Scientist: The target is an 8.9 kDa family member from Rhipicephalus: MTKFRTYLVVLITATLFLAELSWQATPYKKGKCYFKGKFYEPGEKIYTKPCSIWSCIKTSSTHSYVFGKTCPLPAIRPGCKLSPTKEGIFPKCCPDILCP

The starting antibody Fv is: VH: EVQLVESGGGLVQPGRSLRLSCTTSGFTFSDAFMSWFRQAPGKGLEWVGFITSFDNDDTAEYAAFVKGRFTISRDDSRSIAYLQMTSLKPEDTAVYYCSRVELEGFLHLYWGQGTLVTVSS VL: DILMTQTPLSLSVTPGQPASISCKSSQSLLLGGGRNGLYWYLQKPGQSPQLLIYEASNRVSGVPERFSGSGSGTDFTLKIRRVEAEDVGVYYCMQQLFFPLTFGQGTKVEIK

Computed backbone of the complex, before any changes:
Amino acid sequence: MTKFRTYLVVLITATLFLAELSWQATPYKKGKCYFKGKFYEPGEKIYTKPCSIWSCIKTSSTHSYVFGKTCPLPAIRPGCKLSPTKEGIFPKCCPDILCP
Amino acid sequence: EVQLVESGGGLVQPGRSLRLSCTTSGFTFSDAFMSWFRQAPGKGLEWVGFITSFDNDDTAEYAAFVKGRFTISRDDSRSIAYLQMTSLKPEDTAVYYCSRVELEGFLHLYWGQGTLVTVSS
Amino acid sequence: DILMTQTPLSLSVTPGQPASISCKSSQSLLLGGGRNGLYWYLQKPGQSPQLLIYEASNRVSGVPERFSGSGSGTDFTLKIRRVEAEDVGVYYCMQQLFFPLTFGQGTKVEIK
Repeated sequence: MTKFRTYLVVLITATLFLAELSWQATPYKKGKCYFKGKFYEPGEKIYTKPCSIWSCIKTSSTHSYVFGKTCPLPAIRPGCKLSPTKEGIFPKCCPDILCP
Repeated sequence: EVQLVESGGGLVQPGRSLRLSCTTSGFTFSDAFMSWFRQAPGKGLEWVGFITSFDNDDTAEYAAFVKGRFTISRDDSRSIAYLQMTSLKPEDTAVYYCSRVELEGFLHLYWGQGTLVTVSS
Repeated sequence: DILMTQTPLSLSVTPGQPASISCKSSQSLLLGGGRNGLYWYLQKPGQSPQLLIYEASNRVSGVPERFSGSGSGTDFTLKIRRVEAEDVGVYYCMQQLFFPLTFGQGTKVEIK
């Protein structure tokens, strides 16, 4: 009786604990953004390839979120083409529209 | 109870201006981000833009099609968000929705019923 | 802008049968930690849109368990385990990682 109740409690707590561990929690620090394995402060800018910028935006006292922008790719006139991605960071790295 | 009610839609000629209002209640408006969406008749949903809160300097982001023609603003004392539309085109014909951004998760959980803007000669 | 492509654009389903909707983005929607900036909406006939799934796989409170979201990166799926009459409407995926926010074309779900 006593040993059975002890094993049952241990099994129930162990299964609840394993269920929590199988559910990976999103990395979190109060008021910070998590982006690609690193935490950032609100207002920080992050530059990545291909030619993109990311901003950490404060949404509340406890949460901030990252949003990205990429180079605009408008419709190109016949006879025009895009250059390769240029050197530098966003927006200087954005392709030029090359027309004859 | 959270409520959002869009108003100010109607028939307008191309090239004219129109201001939409999103009247809100049931939450602390000054802390909220507000988004505008639109849907042309028989078409899909399209994001127009959003405005941040006072703590974020009321900054706004817009869809590319806006091209400086629309401005999102807010009046925190009246709990109203605005969409000022200028240089209206027939392709701006749509039902316009406002939505409150739930700040935990950045979720658009609450939407108004929409207001129809028709841009036609 | 990030292109969101839904397939199919229209789906007729016998009541009680499963439905599956694909959404593909032109760029990865990963932000790290298993999170994706991908969202699913339902617009029922004559109604405003409602959010069903956030960050690819999380149900909004009150959304029935028959709805599930999966996928990562560029490929995402919404599944309805057993379609009910109230599930009729247009389903949209939306990305909320890049400005401007962009939607898929929509998938109209009808009952046979």

Colleague: Every structure and every effect on binding here is a computational prediction, not a measurement.

Scientist: Numbering each chain sequentially, light-chain G32 grazes target Y34. Which binds more tightly, the G32L design or its parent?

Colleague: The parent is predicted to. The mutant has no reliable pose, so contacts cannot explain the loss. This part of CDR-L1 may need glycine's small size or flexibility.

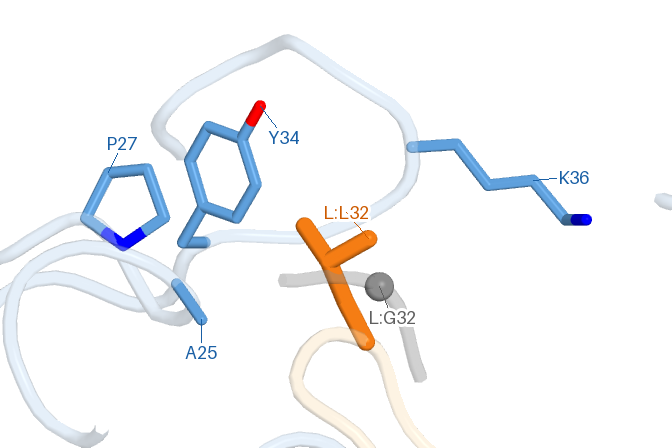
Light-chain G32L, with the old residue gray, the new one orange, and target A25, P27, Y34 and K36 blue. Each close-up shows one of several predicted models, with close polar atoms joined by dashes; a bond that most other predictions lack is treated as absent in the text.

Scientist: Light-chain F98, in CDR-L3, rests against target W54, G68 and T70. Would F98Q be a gain or a loss?

Colleague: A large predicted loss, again without a trustworthy pose. Polar glutamine is probably a poor substitute for a hydrophobic ring beside the target's tryptophan.

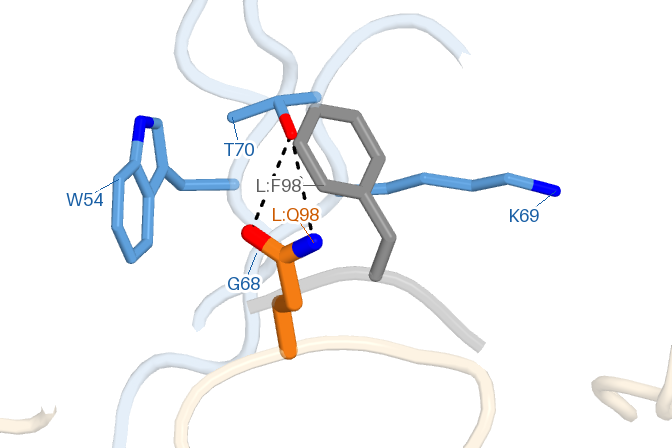
Light-chain F98Q with target W54, G68, K69 and T70.

Scientist: Heavy-chain G105, in CDR-H3, hydrogen-bonds through its backbone to target Y65. Does G105N improve the binder?

Colleague: It appears so in the prediction, and this becomes the parent. The asparagine only brushes Y65 and that hydrogen bond is gone, so the contacts leave the gain unexplained.

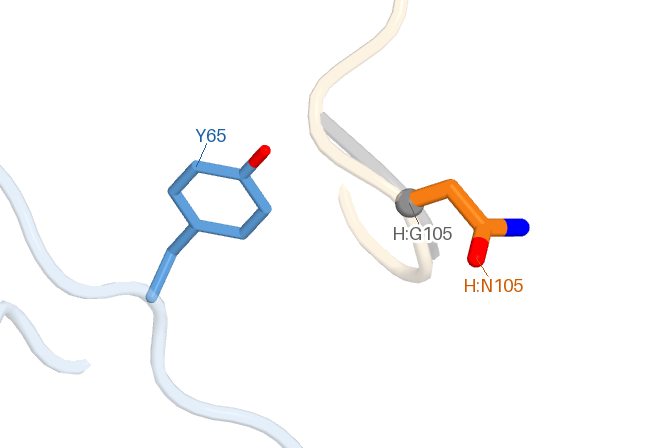
Heavy-chain G105N with target Y65.

Scientist: Light-chain F99 lies against target I57, F67 and K69, and shares a backbone hydrogen bond with G68. Does binding get worse or better with F99Y?

Colleague: Worse, by the prediction. Tyrosine keeps everything except the contact with target I57. Its added hydroxyl may fit poorly by that nonpolar side chain.

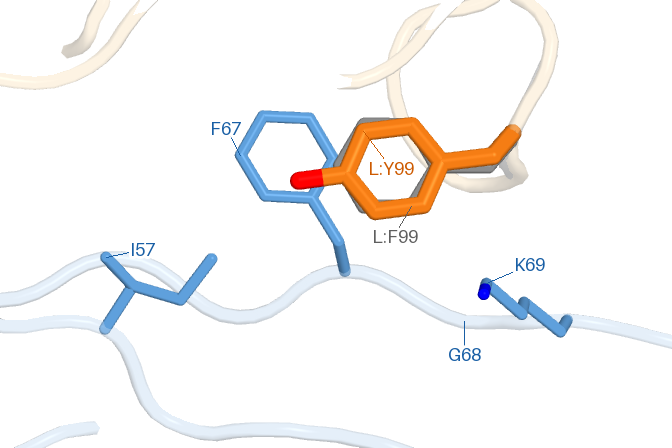
Light-chain F99Y with target I57, F67, G68 and K69.

Scientist: Heavy-chain F106 meets target T59, Y65 and F67, while light-chain F98 meets target W54, G68, K69 and T70. Weaker or stronger with heavy-chain F106N plus light-chain F98Y?

Colleague: Much weaker, as modelled. The tyrosine retains its neighbors, but the asparagine holds only Y65. Heavy-chain N56 also settles against target K58. Losing the CDR-H3 ring plausibly uncovers the target's hydrophobic surface, though either mutation could contribute.

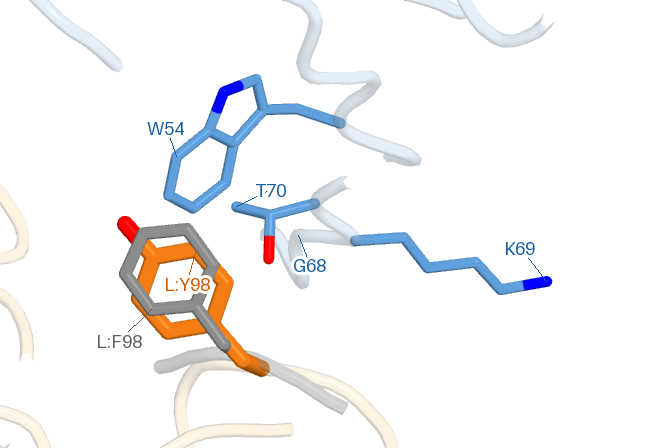
Light-chain F98Y with target W54, G68, K69 and T70.

Scientist: Light-chain Q96 skims target Y65 and F67. Light-chain L97 leans on target W54 and bonds backbone to backbone with G68. Compare Q96S plus L97N with the parent: which binds more tightly?

Colleague: The parent is expected to. Serine just reaches F67, and asparagine keeps the backbone bond but leaves W54. Heavy-chain E104 loses target H63, and heavy-chain F106 loses target T59 and Y65. New contacts, including hydrogen bonds from light-chain D1 to target T70 and C71, apparently cannot replace that packing.

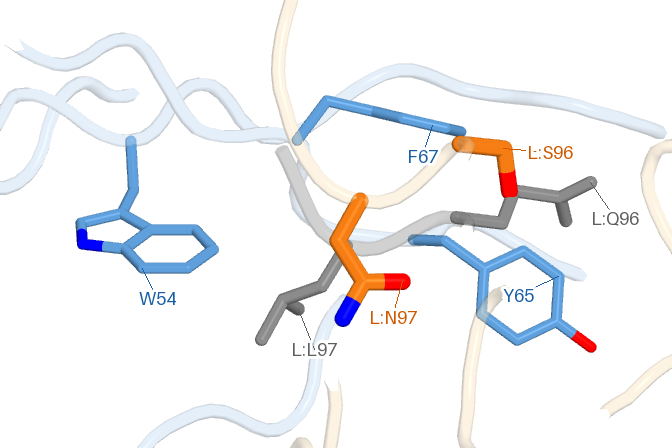
Light-chain Q96S and L97N with target W54, Y65 and F67.

Scientist: Light-chain G32 lightly touches target Y34 and K36, and light-chain F99 still contacts target I57, F67, G68 and K69. Would G32N with F99E be a gain or a loss?

Colleague: A large computed loss, and the pose moves. Asparagine meets K36, while glutamate keeps the G68 bond and forms a salt bridge with K69 but gives up I57 and F67. Heavy-chain F50 now reaches target F67. A charge pair seems a poor trade for aromatic packing, although replacing the glycine may also hurt.

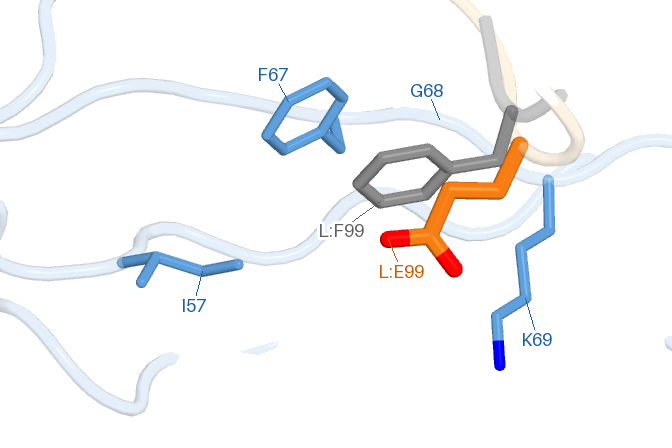
Light-chain F99E with target I57, F67, G68 and K69.

Scientist: Light-chain G33 makes a glancing contact with target Y34. Is the binder improved by G33S?

Colleague: It appears not; predicted binding worsens. Serine grazes target T26 instead. Such faint contacts explain little, but the loop may prefer a backbone shape that glycine adopts more easily.

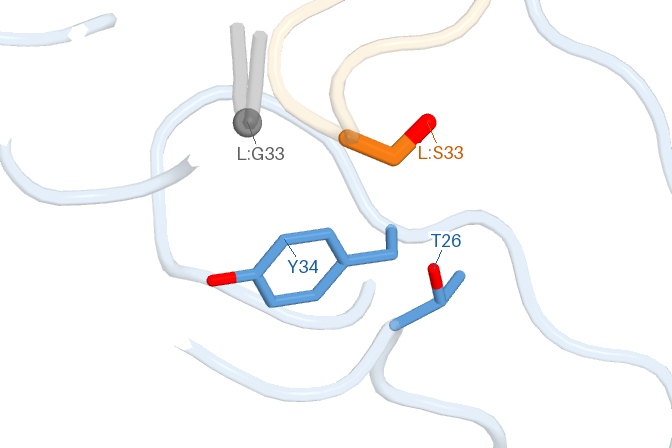
Light-chain G33S with target T26 and Y34.

Scientist: Back to light-chain Q96, on the fringe of target Y65 and F67. Weaker or stronger with Q96L alone?

Colleague: Far weaker in the prediction. Leucine fits more closely against F67, yet heavy-chain E104 loses target H63, as it does in the design containing Q96S. The glutamine may help position the neighboring loops.

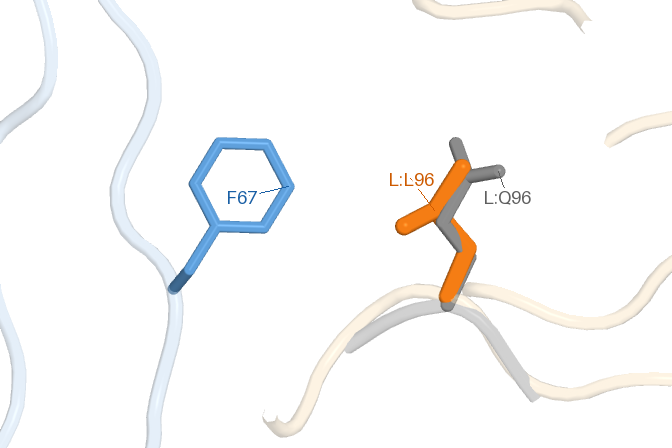
Light-chain Q96L with target F67, the old binder overlaid on the new pose.

Scientist: Heavy-chain L103 contacts target T59 through packing and a backbone hydrogen bond, and light-chain L101 scarcely reaches target F67. Does binding get worse or better with heavy-chain L103S plus light-chain L101F?

Colleague: Better, as computed, and both carry forward. Serine preserves both interactions with T59, suggesting leucine's bulk is unnecessary there. Phenylalanine now presses against F67. That aromatic pairing could explain the gain, but neither mutation appears alone.

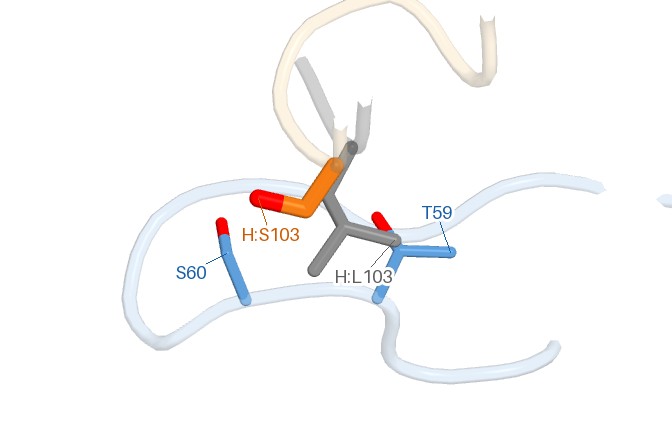
Heavy-chain L103S with target T59 and S60.

Scientist: In this parent, light-chain L31 only brushes target F35, K36 and V66. Which binds more tightly, L31I or the parent?

Colleague: The L31I design is predicted to, so it becomes the parent. Its backbone hydrogen-bonds to that of target K36, restoring a bond present in the starting design. Isoleucine branches nearer the backbone and may steady the loop.

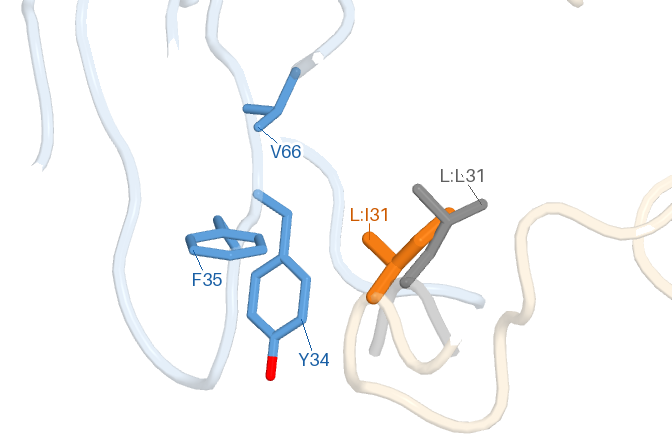
Light-chain L31I with target Y34, F35 and V66.

Scientist: Light-chain L97 still touches target W54 and bonds to the backbone of G68. Is L97G a gain or a loss?

Colleague: A predicted loss. The G68 bond survives, but the W54 packing disappears, as does the bond between light-chain I31 and target K36. As with L97N, the backbone bond seems insufficient without a hydrophobic side chain.

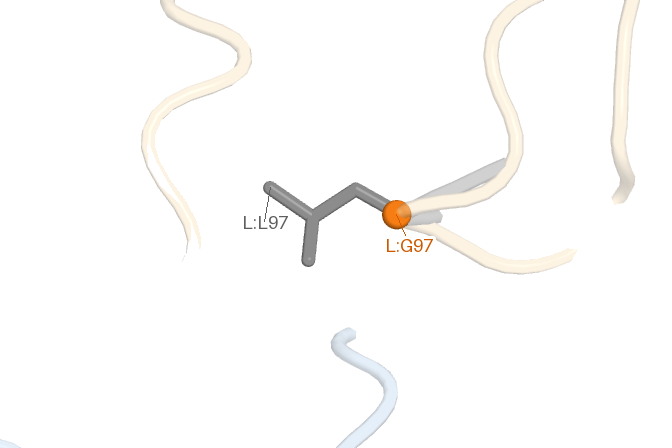
Light-chain L97G, the old binder overlaid on the new pose, with no target residue near enough to draw.

Scientist: Light-chain F98 covers target W54, G68 and T70. Does F98I improve the binder?

Colleague: It appears not; modelled binding is about the same, and the parent stays. Isoleucine keeps only W54, and light-chain F99 loses target I57. Set beside F98Q, this suggests that hydrophobic contact with W54 matters more than having a ring.

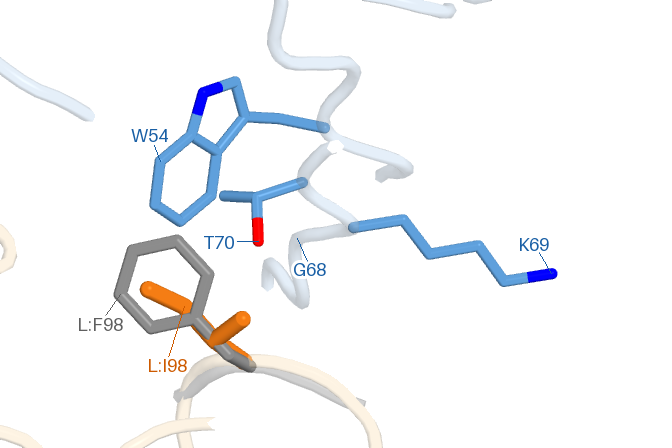
Light-chain F98I with target W54, G68, K69 and T70.

Scientist: Heavy-chain F106 spans target T59, Y65 and F67, and light-chain F99 contacts target I57, F67, G68 and K69. Does binding get worse or better with heavy-chain F106R plus light-chain F99Y?

Colleague: Much worse, by the prediction. Arginine keeps Y65 and F67 but loses T59, and tyrosine again loses I57. F99Y alone costs less in an earlier parent, so placing a charge on this aromatic patch probably adds harm.

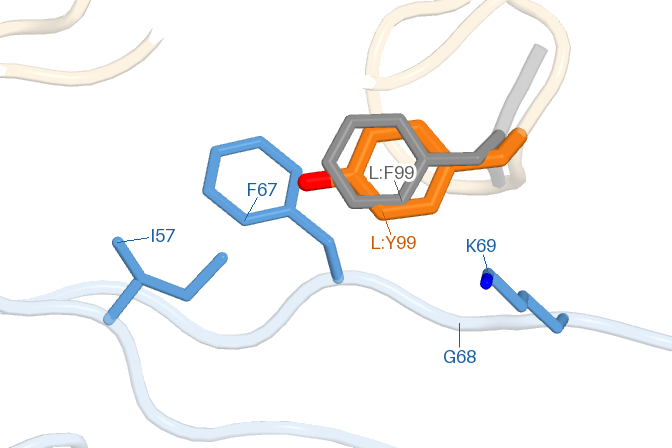
Light-chain F99Y with target I57, F67, G68 and K69.

Scientist: From those same contacts, weaker or stronger with heavy-chain F106Y plus light-chain F99Y?

Colleague: Weaker, as modelled. Heavy-chain Y106 retains target T59, Y65 and F67, while light-chain Y99 misses target I57, which could account for the drop. Only position 106 differs from the previous design, so a neutral ring appears to suit it better than arginine.

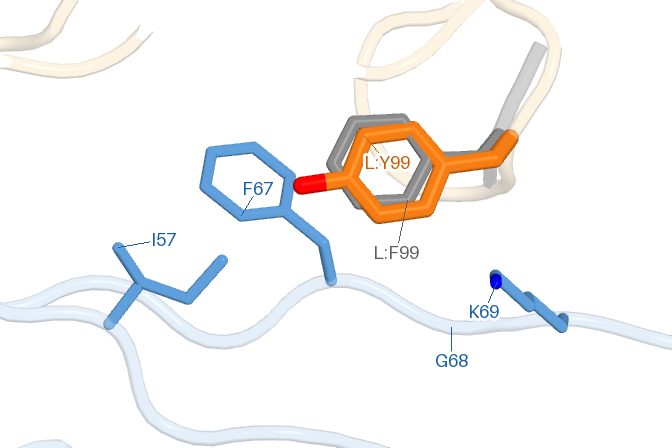
Light-chain F99Y beside target I57, F67, G68 and K69.

Scientist: Light-chain L97 contacts target W54 and G68, and light-chain F101 sits against target F67. Which binds more tightly, L97I plus F101W or the parent?

Colleague: The parent, by a wide predicted margin. Both new residues keep those contacts. Light-chain I31 gains target F35 and W54, and light-chain F98 gains target K69, but light-chain F99 loses target I57. The contacts do not explain so large a drop; the bigger ring or altered branching may strain CDR-L3.

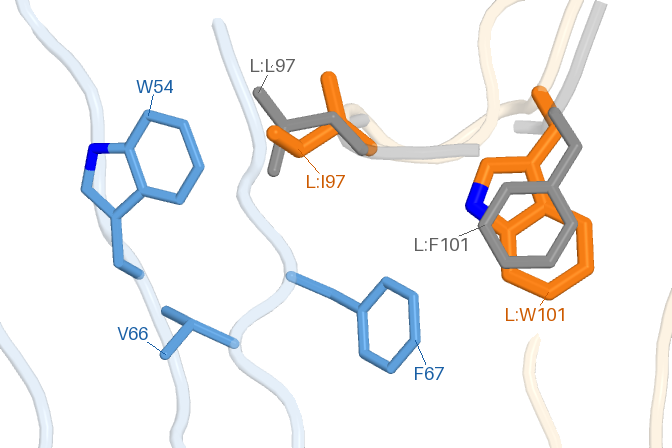
Light-chain L97I and F101W with target W54, V66 and F67.

Scientist: Which design is best overall?

Colleague: The one with heavy-chain L103S and G105N and light-chain L31I and L101F. It is predicted to bind far better than the start, with a confidently modelled interface.

Its sequence is: VH: EVQLVESGGGLVQPGRSLRLSCTTSGFTFSDAFMSWFRQAPGKGLEWVGFITSFDNDDTAEYAAFVKGRFTISRDDSRSIAYLQMTSLKPEDTAVYYCSRVESENFLHLYWGQGTLVTVSS VL: DILMTQTPLSLSVTPGQPASISCKSSQSLLIGGGRNGLYWYLQKPGQSPQLLIYEASNRVSGVPERFSGSGSGTDFTLKIRRVEAEDVGVYYCMQQLFFPFTFGQGTKVEIK

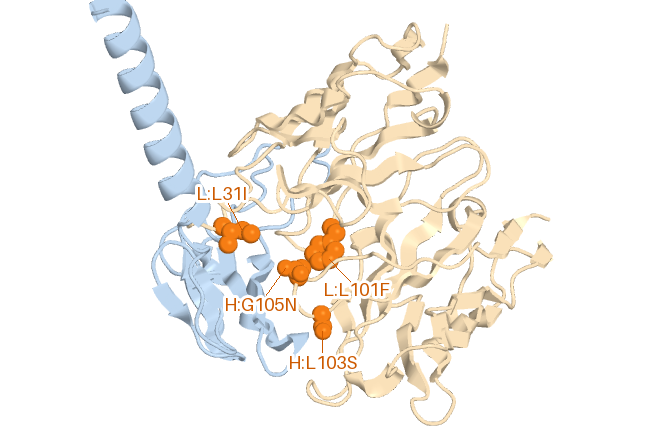
The final complex, with the target pale blue, the binder pale orange, and side chains that differ from the start as orange spheres.

Scientist: What does this target want from a binder?

Colleague: The predictions favor hydrophobic cover over the target's strands at W54, I57, T59, Y65 and F67, with backbone bonds to its G68 and K36. In the light chain, that means leucine at 97, phenylalanine or isoleucine at 98, phenylalanine at 99 and 101, and isoleucine at 31. In the heavy chain, they favor an aromatic ring at 106 and asparagine at 105, and accept serine at 103. Heavy-chain F33 also covers target I57 and T59, and heavy-chain E61 forms a salt bridge with target K69, though neither is varied.

They argue against trading the central hydrophobic residues for polar or charged ones, even adding a hydroxyl at light-chain 99. They also favor leaving light-chain G32, G33 and Q96 alone, however little those residues touch the target.